A tyrosine on a helix of the target, an HTH cro/C1-type domain-containing protein from Phascolarctobacterium, offers both a ring to lean on and a hydroxyl for hydrogen bonding. The binder facing it is a 65-residue helical miniprotein. Every structure and outcome here is computed, and none rests on a binding measurement.

Target: MEKSTEDLQSELTQAQSYDEFYYKNTSEIKFPSAVDYLNYLLDLKGITNKADFIKKTNLERTYVYHILNGNKNPGRDKLIILALAAQANITETQNLLKYAGERPLYVRDRRDGLIFYAIEHGKDLDAVNILLDENNLEILK

Starting binder: MTYESPEEFRAELKKFGEEFQKLVEEYLKNPGDPKAKKEFIEVVLFMAEDLREMLEAFIKLLKSQ

Predicted structure:
């Protein structure tokens, strides 16, 4: 049975020791790597043809394969590009950024807000970059 | 995977070749290093599958003309 983050936070606040919390919640203490989560998303979305996925990123083929194999760590904008190419929803995109140790999309930041809006409205990478460029904001590259 | 024209295939093949040559040069900087060899083989295996799909798509284009 999976617990919410809020439930786990409450248990931590009430715990007499960290070991007490850990013993009760071993199955809840997991944090996938960004690359493991990305590969999970590809499977979840039924994306079996990696070449087609890579085309959607507009990134170099060898770079993306190195990312998927865990050989290179993409920066924040690259992660957003990968999420868009994988057709990730907003929750999945925010999780990918979190697992990579990157700042989540923050709606009070204008650029992040545009990206957030675009994801929620099913825009692909090309459409997102058109919106960013029209607003004089740095495109995802 | 499909192609609309032979020119599209030619462009994709040229790009693939350039990417593969860069990958080979990357490996040749550290020949025999187990990590470099492992990474090279992993990417080559994916690129081999990509090339197979590219060739199949081109064959389909030729048969449809």
């Amino acid at each position: 049975m999976e617990k919410s983050t809020e439930d786990l936070q409450s248990e931590l606040t009430q715990a007499q020791s960290y070991d007490e919390f850990y013993y009760k919640n071993t199955s809840e203490i997991k944090f996938p790597s960004a690359v493991d989560y990305l590969n999970y998303l590809l499977d979840l979305k039924g994306i079996t043809n990696k070449a087609d996925f890579i085309k959607k990123t507009n990134l170099e083929r060898t770079y993306v394969y190195h990312i998927l194999n865990g050989n290179k760590n993409p920066g924040r904008d690259k992660l957003i590009i990968l999420a868009l190419a994988a057709q990730a929803n907003i929750t999945e995109t925010q999780n990918l950024l979190k697992y990579a140790g990157e700042r989540p999309l923050y709606v009070r930041d204008r650029r992040d807000g545009l990206i957030f809006y675009a994801i929620e409205h099913g825009k692909d990478l090309d459409a997102v970059n058109i919106l960013l460029d029209e607003n004089n904001l740095e495109i995802l590259k | 995977m499909t192609y609309e024209s032979p020119e599209e295939f030619r462009a994709e093949l040229k790009k693939f070749g350039e990417e593969f040559q860069k990958l080979v040069e990357e490996y040749l900087k550290n020949p025999g290093d187990p990590k470099a060899k492992k990474e090279f083989i992993e990417v080559v295996l994916f690129m081999a599958e990509d090339l197979r799909e590219m060739l199949e798509a081109f064959i389909k284009l030729l048969k449809s003309q």

That tyrosine is Y65. The target's R61, T62, H66 and N69 are also helical, while E60 and N71 lie in loops. Each trial alters the reference, meaning the best design so far, and is compared with it.

Q: What does F46→W do, on the binder's second helix?

A: Predicted binding stays about the same. F46 rests against the target's Y65, and the larger tryptophan keeps that contact while also reaching the target's K50. The extra surface brings no clear benefit, and the reference keeps F46.

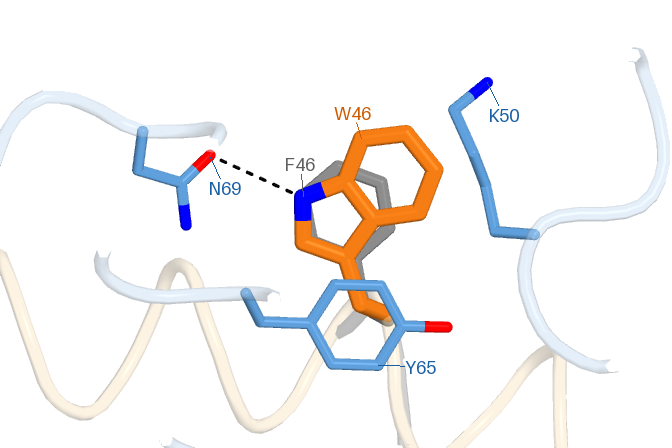
F46→W near the target's K50, Y65 and N69, with the old side chain gray, the new one orange and target residues blue. Dashes in these pictures mark polar contacts in a single prediction; the discussion ignores those that don't recur across predictions.

Q: How does the design respond to E19→D/V43→N?

A: Computed binding goes down. E19, on the first helix, forms a salt bridge with the target's R61 and a hydrogen bond to its backbone. V43, on the second, nestles against the target's T62, Y65 and H66. The variant has no reliable pose. Aspartate's shorter reach or asparagine's polarity could be responsible, and neither change is kept.

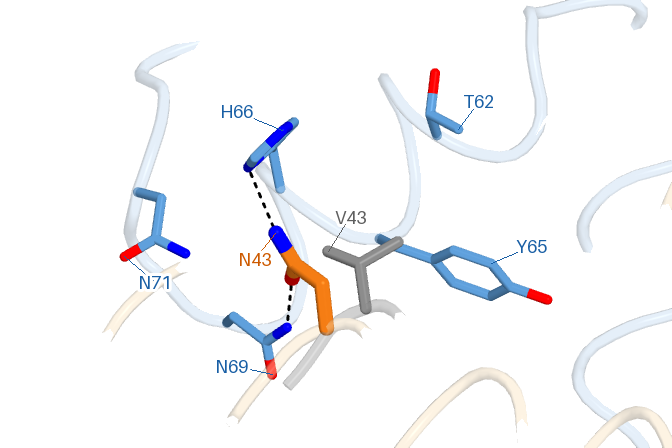
V43→N with the target's T62, Y65, H66, N69 and N71.

Q: What follows from F46→K/M54→N, both on the second helix?

A: The pair is predicted to weaken binding and is dropped. Lysine replaces the ring on the target's Y65 with a flexible, charged chain, and the model cannot place the binder with confidence. M54 has no lasting contact with the target but might support the binder's fold, so either change could matter.

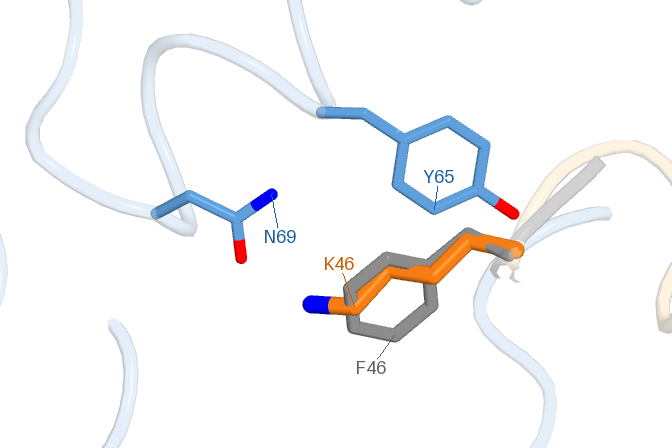
F46→K laid onto the earlier design's pose, beside the target's Y65 and N69.

Q: On the first helix, what comes of F16→D?

A: The variant is a poorer predicted binder. F16 lies against the target's R61, and aromatic rings are common partners for arginine. Aspartate could in principle pair with the charge, but no dependable pose emerges, which suggests that it cannot stand in for the ring's broad surface. F16 stays.

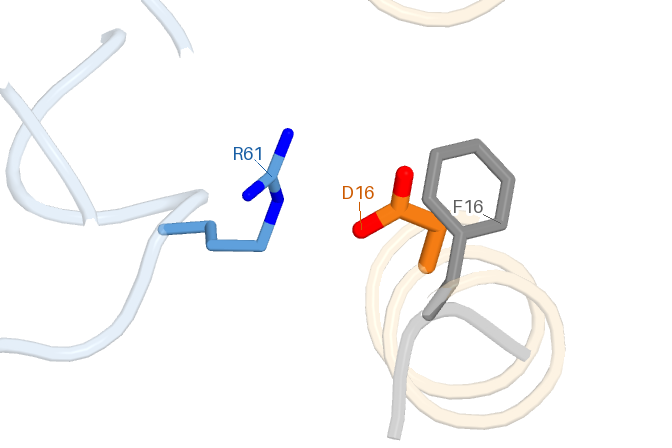
F16→D beside the target's R61.

Q: And F16→L, at the same position?

A: Predicted binding is weaker, and the binder's placement is uncertain. Leucine preserves the nonpolar character next to the target's R61 but is smaller and has no flat face. Together with the aspartate result, this hints that the ring itself matters, and the reference retains it.

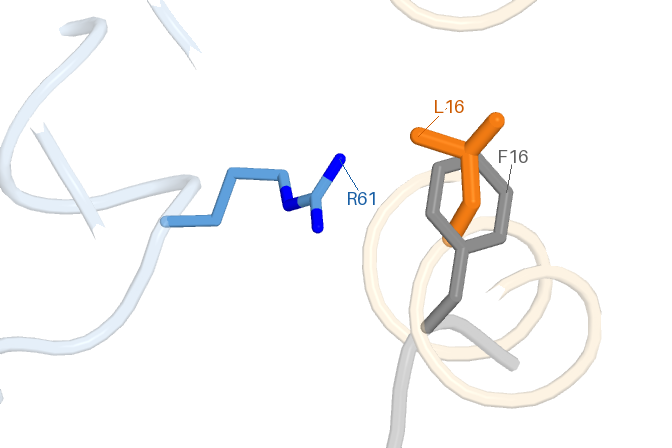
F16→L beside the target's R61.

Q: What is the effect of E26→T, further along the first helix?

A: Computed binding falls, so E26 remains. It only grazes the target's H66 and K72 in the starting design, which does little to explain why the variant lacks a trustworthy pose. Losing a negative charge near K72 may contribute, as may threonine's modest liking for helices.

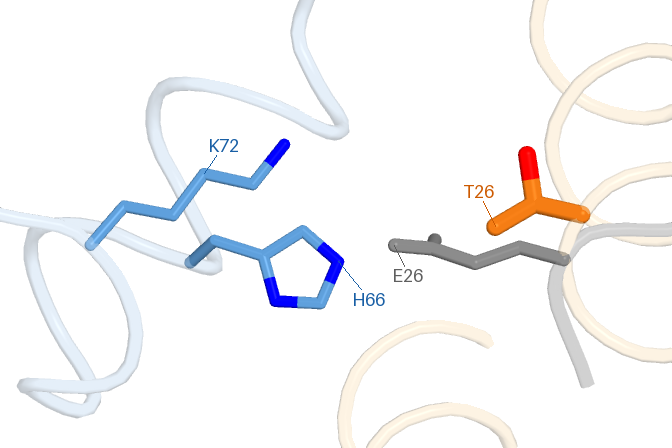
E26→T with the target's H66 and K72.

Q: How does F46→L fare?

A: It is predicted to strengthen binding, and the variant becomes the reference. Leucine still leans on the target's Y65, and the binder's neighbouring M47 now touches that tyrosine too. The helix may settle a little differently around leucine, and an aromatic side chain appears unnecessary here.

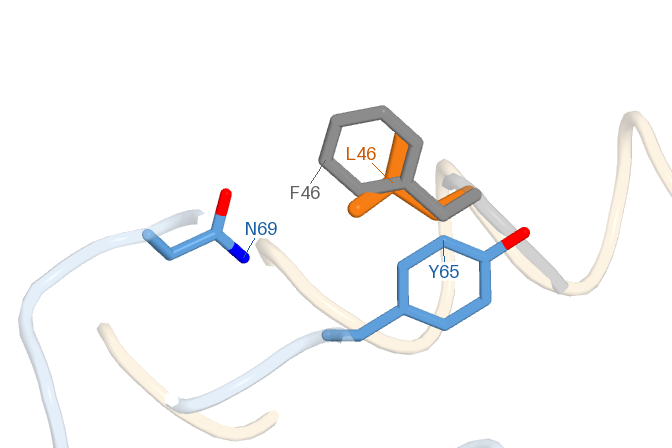
F46→L with the target's Y65 and N69.

Q: With L46 in place, what does E39→M do?

A: Predicted binding is much weaker. E39, on the second helix, sits against the target's loop residue N71. Methionine has similar reach but no charge, and it leaves the complex without a reliable pose. This polar edge of the site may suit a carboxylate better, and E39 is kept.

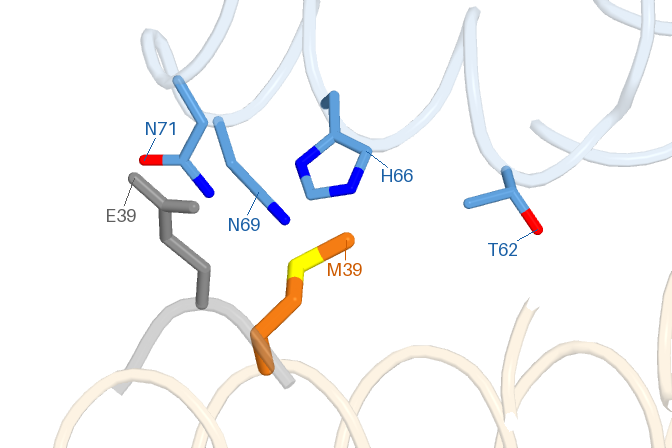
E39→M with the target's T62, H66, N69 and N71.

Q: What happens with E19→I?

A: Computed binding drops sharply. In the reference, E19 lies along the target's R61 and forms a salt bridge with it. Isoleucine cannot pair with that charge, and no confident arrangement is found. A long acidic side chain seems to be needed, which would also fit the earlier trial containing aspartate. E19 stays.

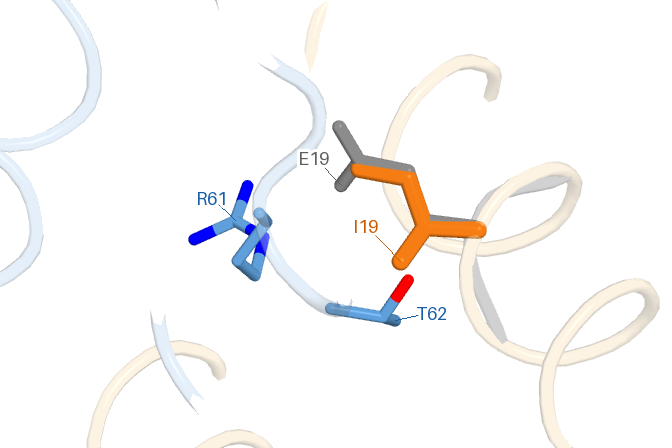
E19→I laid onto the earlier design's pose, near the target's R61 and T62.

Q: Where does E42→S/M47→E lead, on the second helix?

A: This variant is a far poorer predicted binder and is set aside. E42 makes a hydrogen bond to the target's N71, while M47 fits against the target's R61, T62 and Y65. Serine shortens the first side chain and glutamate puts a charge on the second. The pose becomes uncertain, and this trial cannot divide the blame.

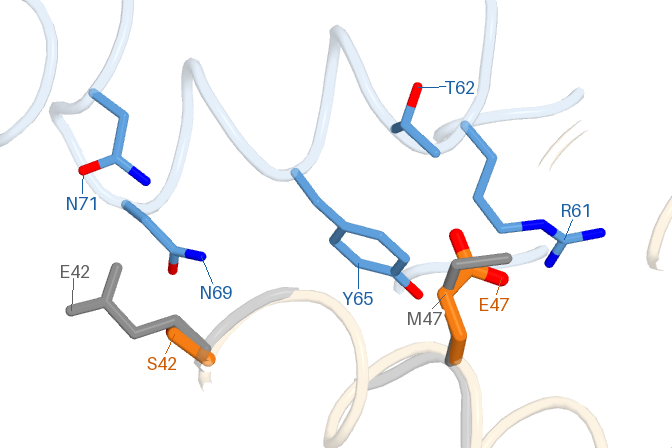
E42→S/M47→E laid onto the earlier design's pose, with the target's R61, T62, Y65, N69 and N71.

Q: What about E42→F?

A: The change is predicted to weaken binding greatly and is not kept. Phenylalanine cannot reproduce the hydrogen bond from E42 to the target's N71, and the model finds no convincing pose. A bulky nonpolar ring is probably a poor match for the amides of the target's N69 and N71.

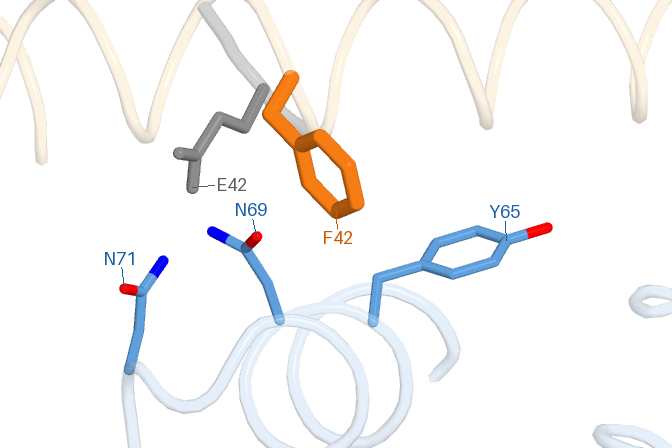
E42→F with the target's Y65, N69 and N71.

Q: Back on the first helix, how does L23→N turn out?

A: Computed binding goes down steeply. L23 rests on the target's T62, which the binder's V43 and M47 also touch. Asparagine brings a polar amide into this largely nonpolar cluster, and the binder can no longer be placed reliably. Poorer packing is a likely cause, and L23 remains.

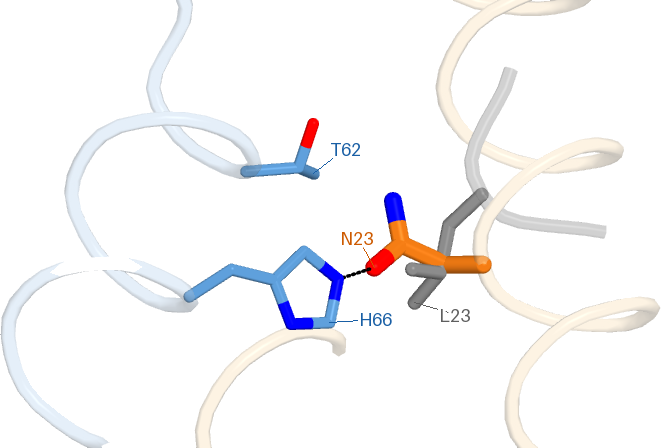
L23→N with the target's T62 and H66.

Q: What does E26→Q bring?

A: Predicted binding is weaker, so E26 is retained. In the current reference it lies against the target's H66, hydrogen-bonds to it and forms a salt bridge with the target's K72. Glutamine keeps the shape but loses the charge, and its pose is doubtful. Since threonine is also neutral, the charge is plausibly what counts.

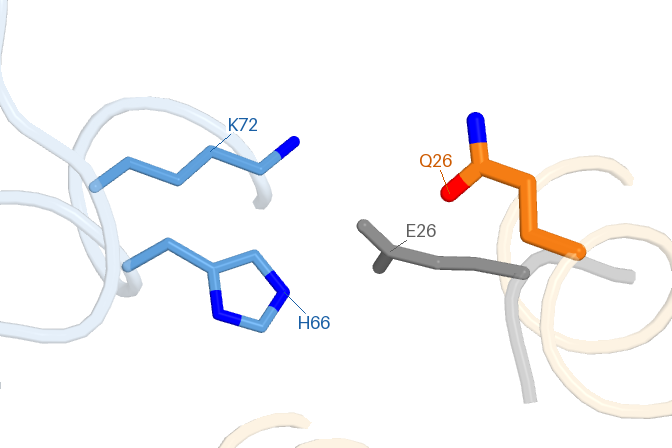
E26→Q with the target's H66 and K72.

Q: How does M47→E behave on its own?

A: It makes a much poorer predicted binder, with no dependable pose, and is discarded. Although the target's R61 is close, a carboxylate seems unable to replace methionine's nonpolar fit against R61, T62 and Y65, perhaps because burying a charge is costly. This change could account for the earlier paired result, leaving the effect of E42→S unknown.

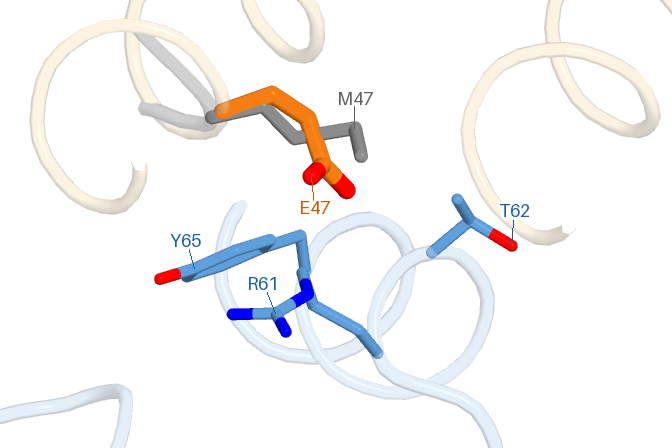
M47→E laid onto the earlier design's pose, with the target's R61, T62 and Y65.

Q: What is the result of E42→Q/K63→R?

A: Computed binding goes up, and both changes enter the reference. Q42 preserves the hydrogen bond to the target's N71 and also settles against the target's N69. An amide can both donate and accept hydrogen bonds, which may suit these asparagines. Position 63, near the binder's end, has no steady target contact as lysine or arginine. The contacts point toward Q42, but neither change is tested alone.

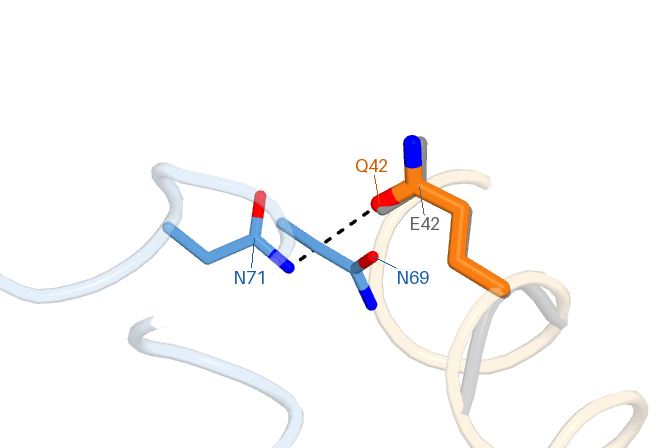
E42→Q with the target's N69 and N71.

Q: On this reference, what comes of E39→F?

A: Predicted binding is far weaker. An aromatic ring replaces the glutamate that touches the target's N71, and the complex has no trustworthy pose. As with methionine, the inference is that a nonpolar side chain suits this edge badly. E39 stays.

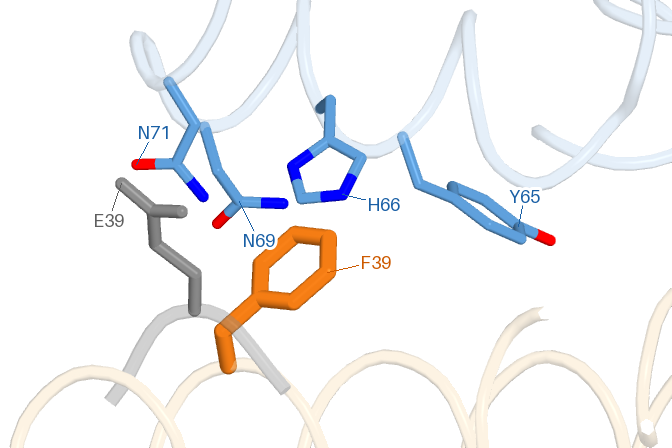
E39→F with the target's Y65, H66, N69 and N71.

Q: How does L46→W compare?

A: Computed binding is essentially unchanged, and L46 remains. Tryptophan keeps the contact with the target's Y65 and spreads onto its K50, L68 and N69. Meanwhile, the binder's Q42 loses its hydrogen bond to N71, and V43 no longer touches H66. The gains and losses may roughly cancel.

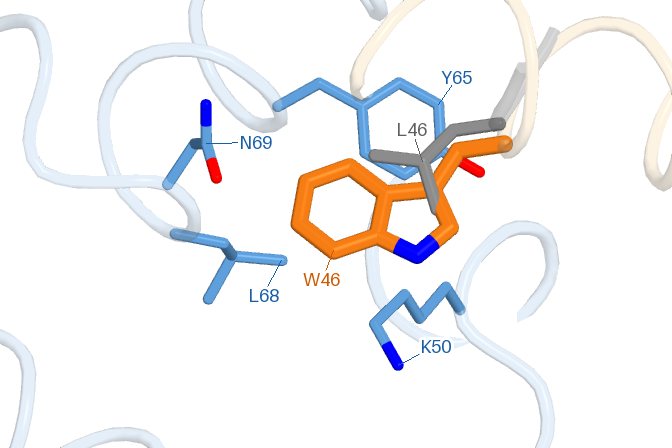
L46→W with the target's K50, Y65, L68 and N69.

Q: What does L46→N do?

A: The variant is a far better predicted binder and becomes the reference. Asparagine stays against the target's Y65 and adds a hydrogen bond to the target's N69, which leucine cannot make. On the first helix, the binder's E12 also gains a salt bridge with the target's K55. A compact amide probably serves both the ring and the polar residue beside it, and the distant gain suggests a small shift in how the binder sits.

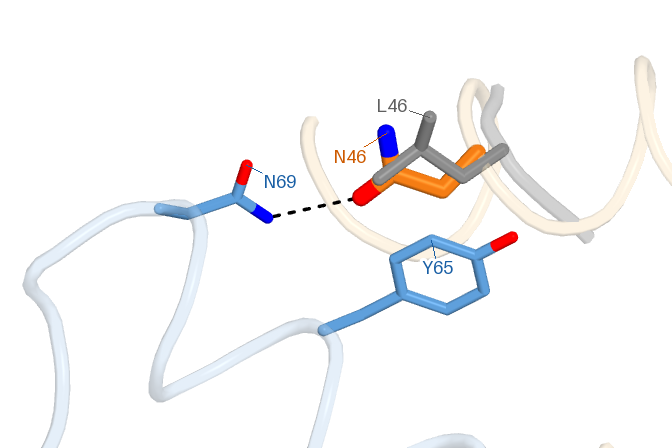
L46→N with the target's Y65 and N69.

The best design overall carries E42→Q/F46→N/K63→R. Its predicted binding is much stronger than that of the starting design, and its interface is modelled with confidence.

Final binder: MTYESPEEFRAELKKFGEEFQKLVEEYLKNPGDPKAKKEFIQVVLNMAEDLREMLEAFIKLLRSQ

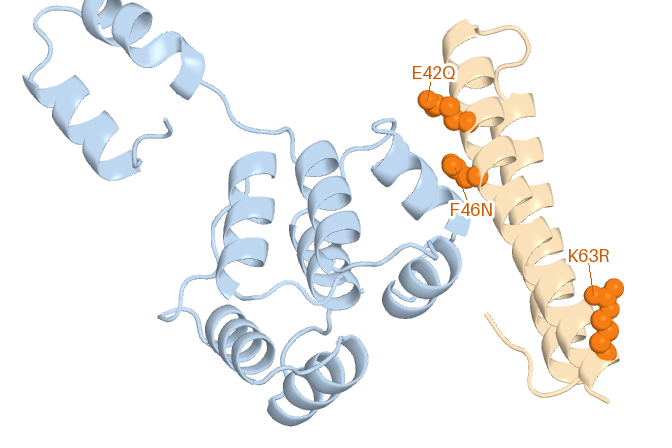
The whole final complex, with the target pale blue, the binder pale orange and the side chains that differ from the start as orange spheres.

The predictions favor a nonpolar centre, with the binder's L23, V43 and M47 gathered on the target's T62 and V43 extending to Y65 and H66. At the target's R61, they favor an aromatic ring at binder position 16 and a long acid at 19. The binder's D50 bridges R61 and Y65, while its E12 and K22 pair with the target's K55 and E60, though none of these binder residues is varied.

Toward the target's N69 and N71, the predictions favor polar side chains: asparagine at binder position 46, glutamate at 39 and probably glutamine at 42. Glutamate is also preferred at 26, although its contacts vary between models. They argue against nonpolar replacements at 19, 39 and 42, removing the ring at 16, an amide at 23 and a negative charge at 47. At position 46, extra bulk brings no predicted gain, and the most favored side chain is a small one that touches Y65 while hydrogen-bonding to N69.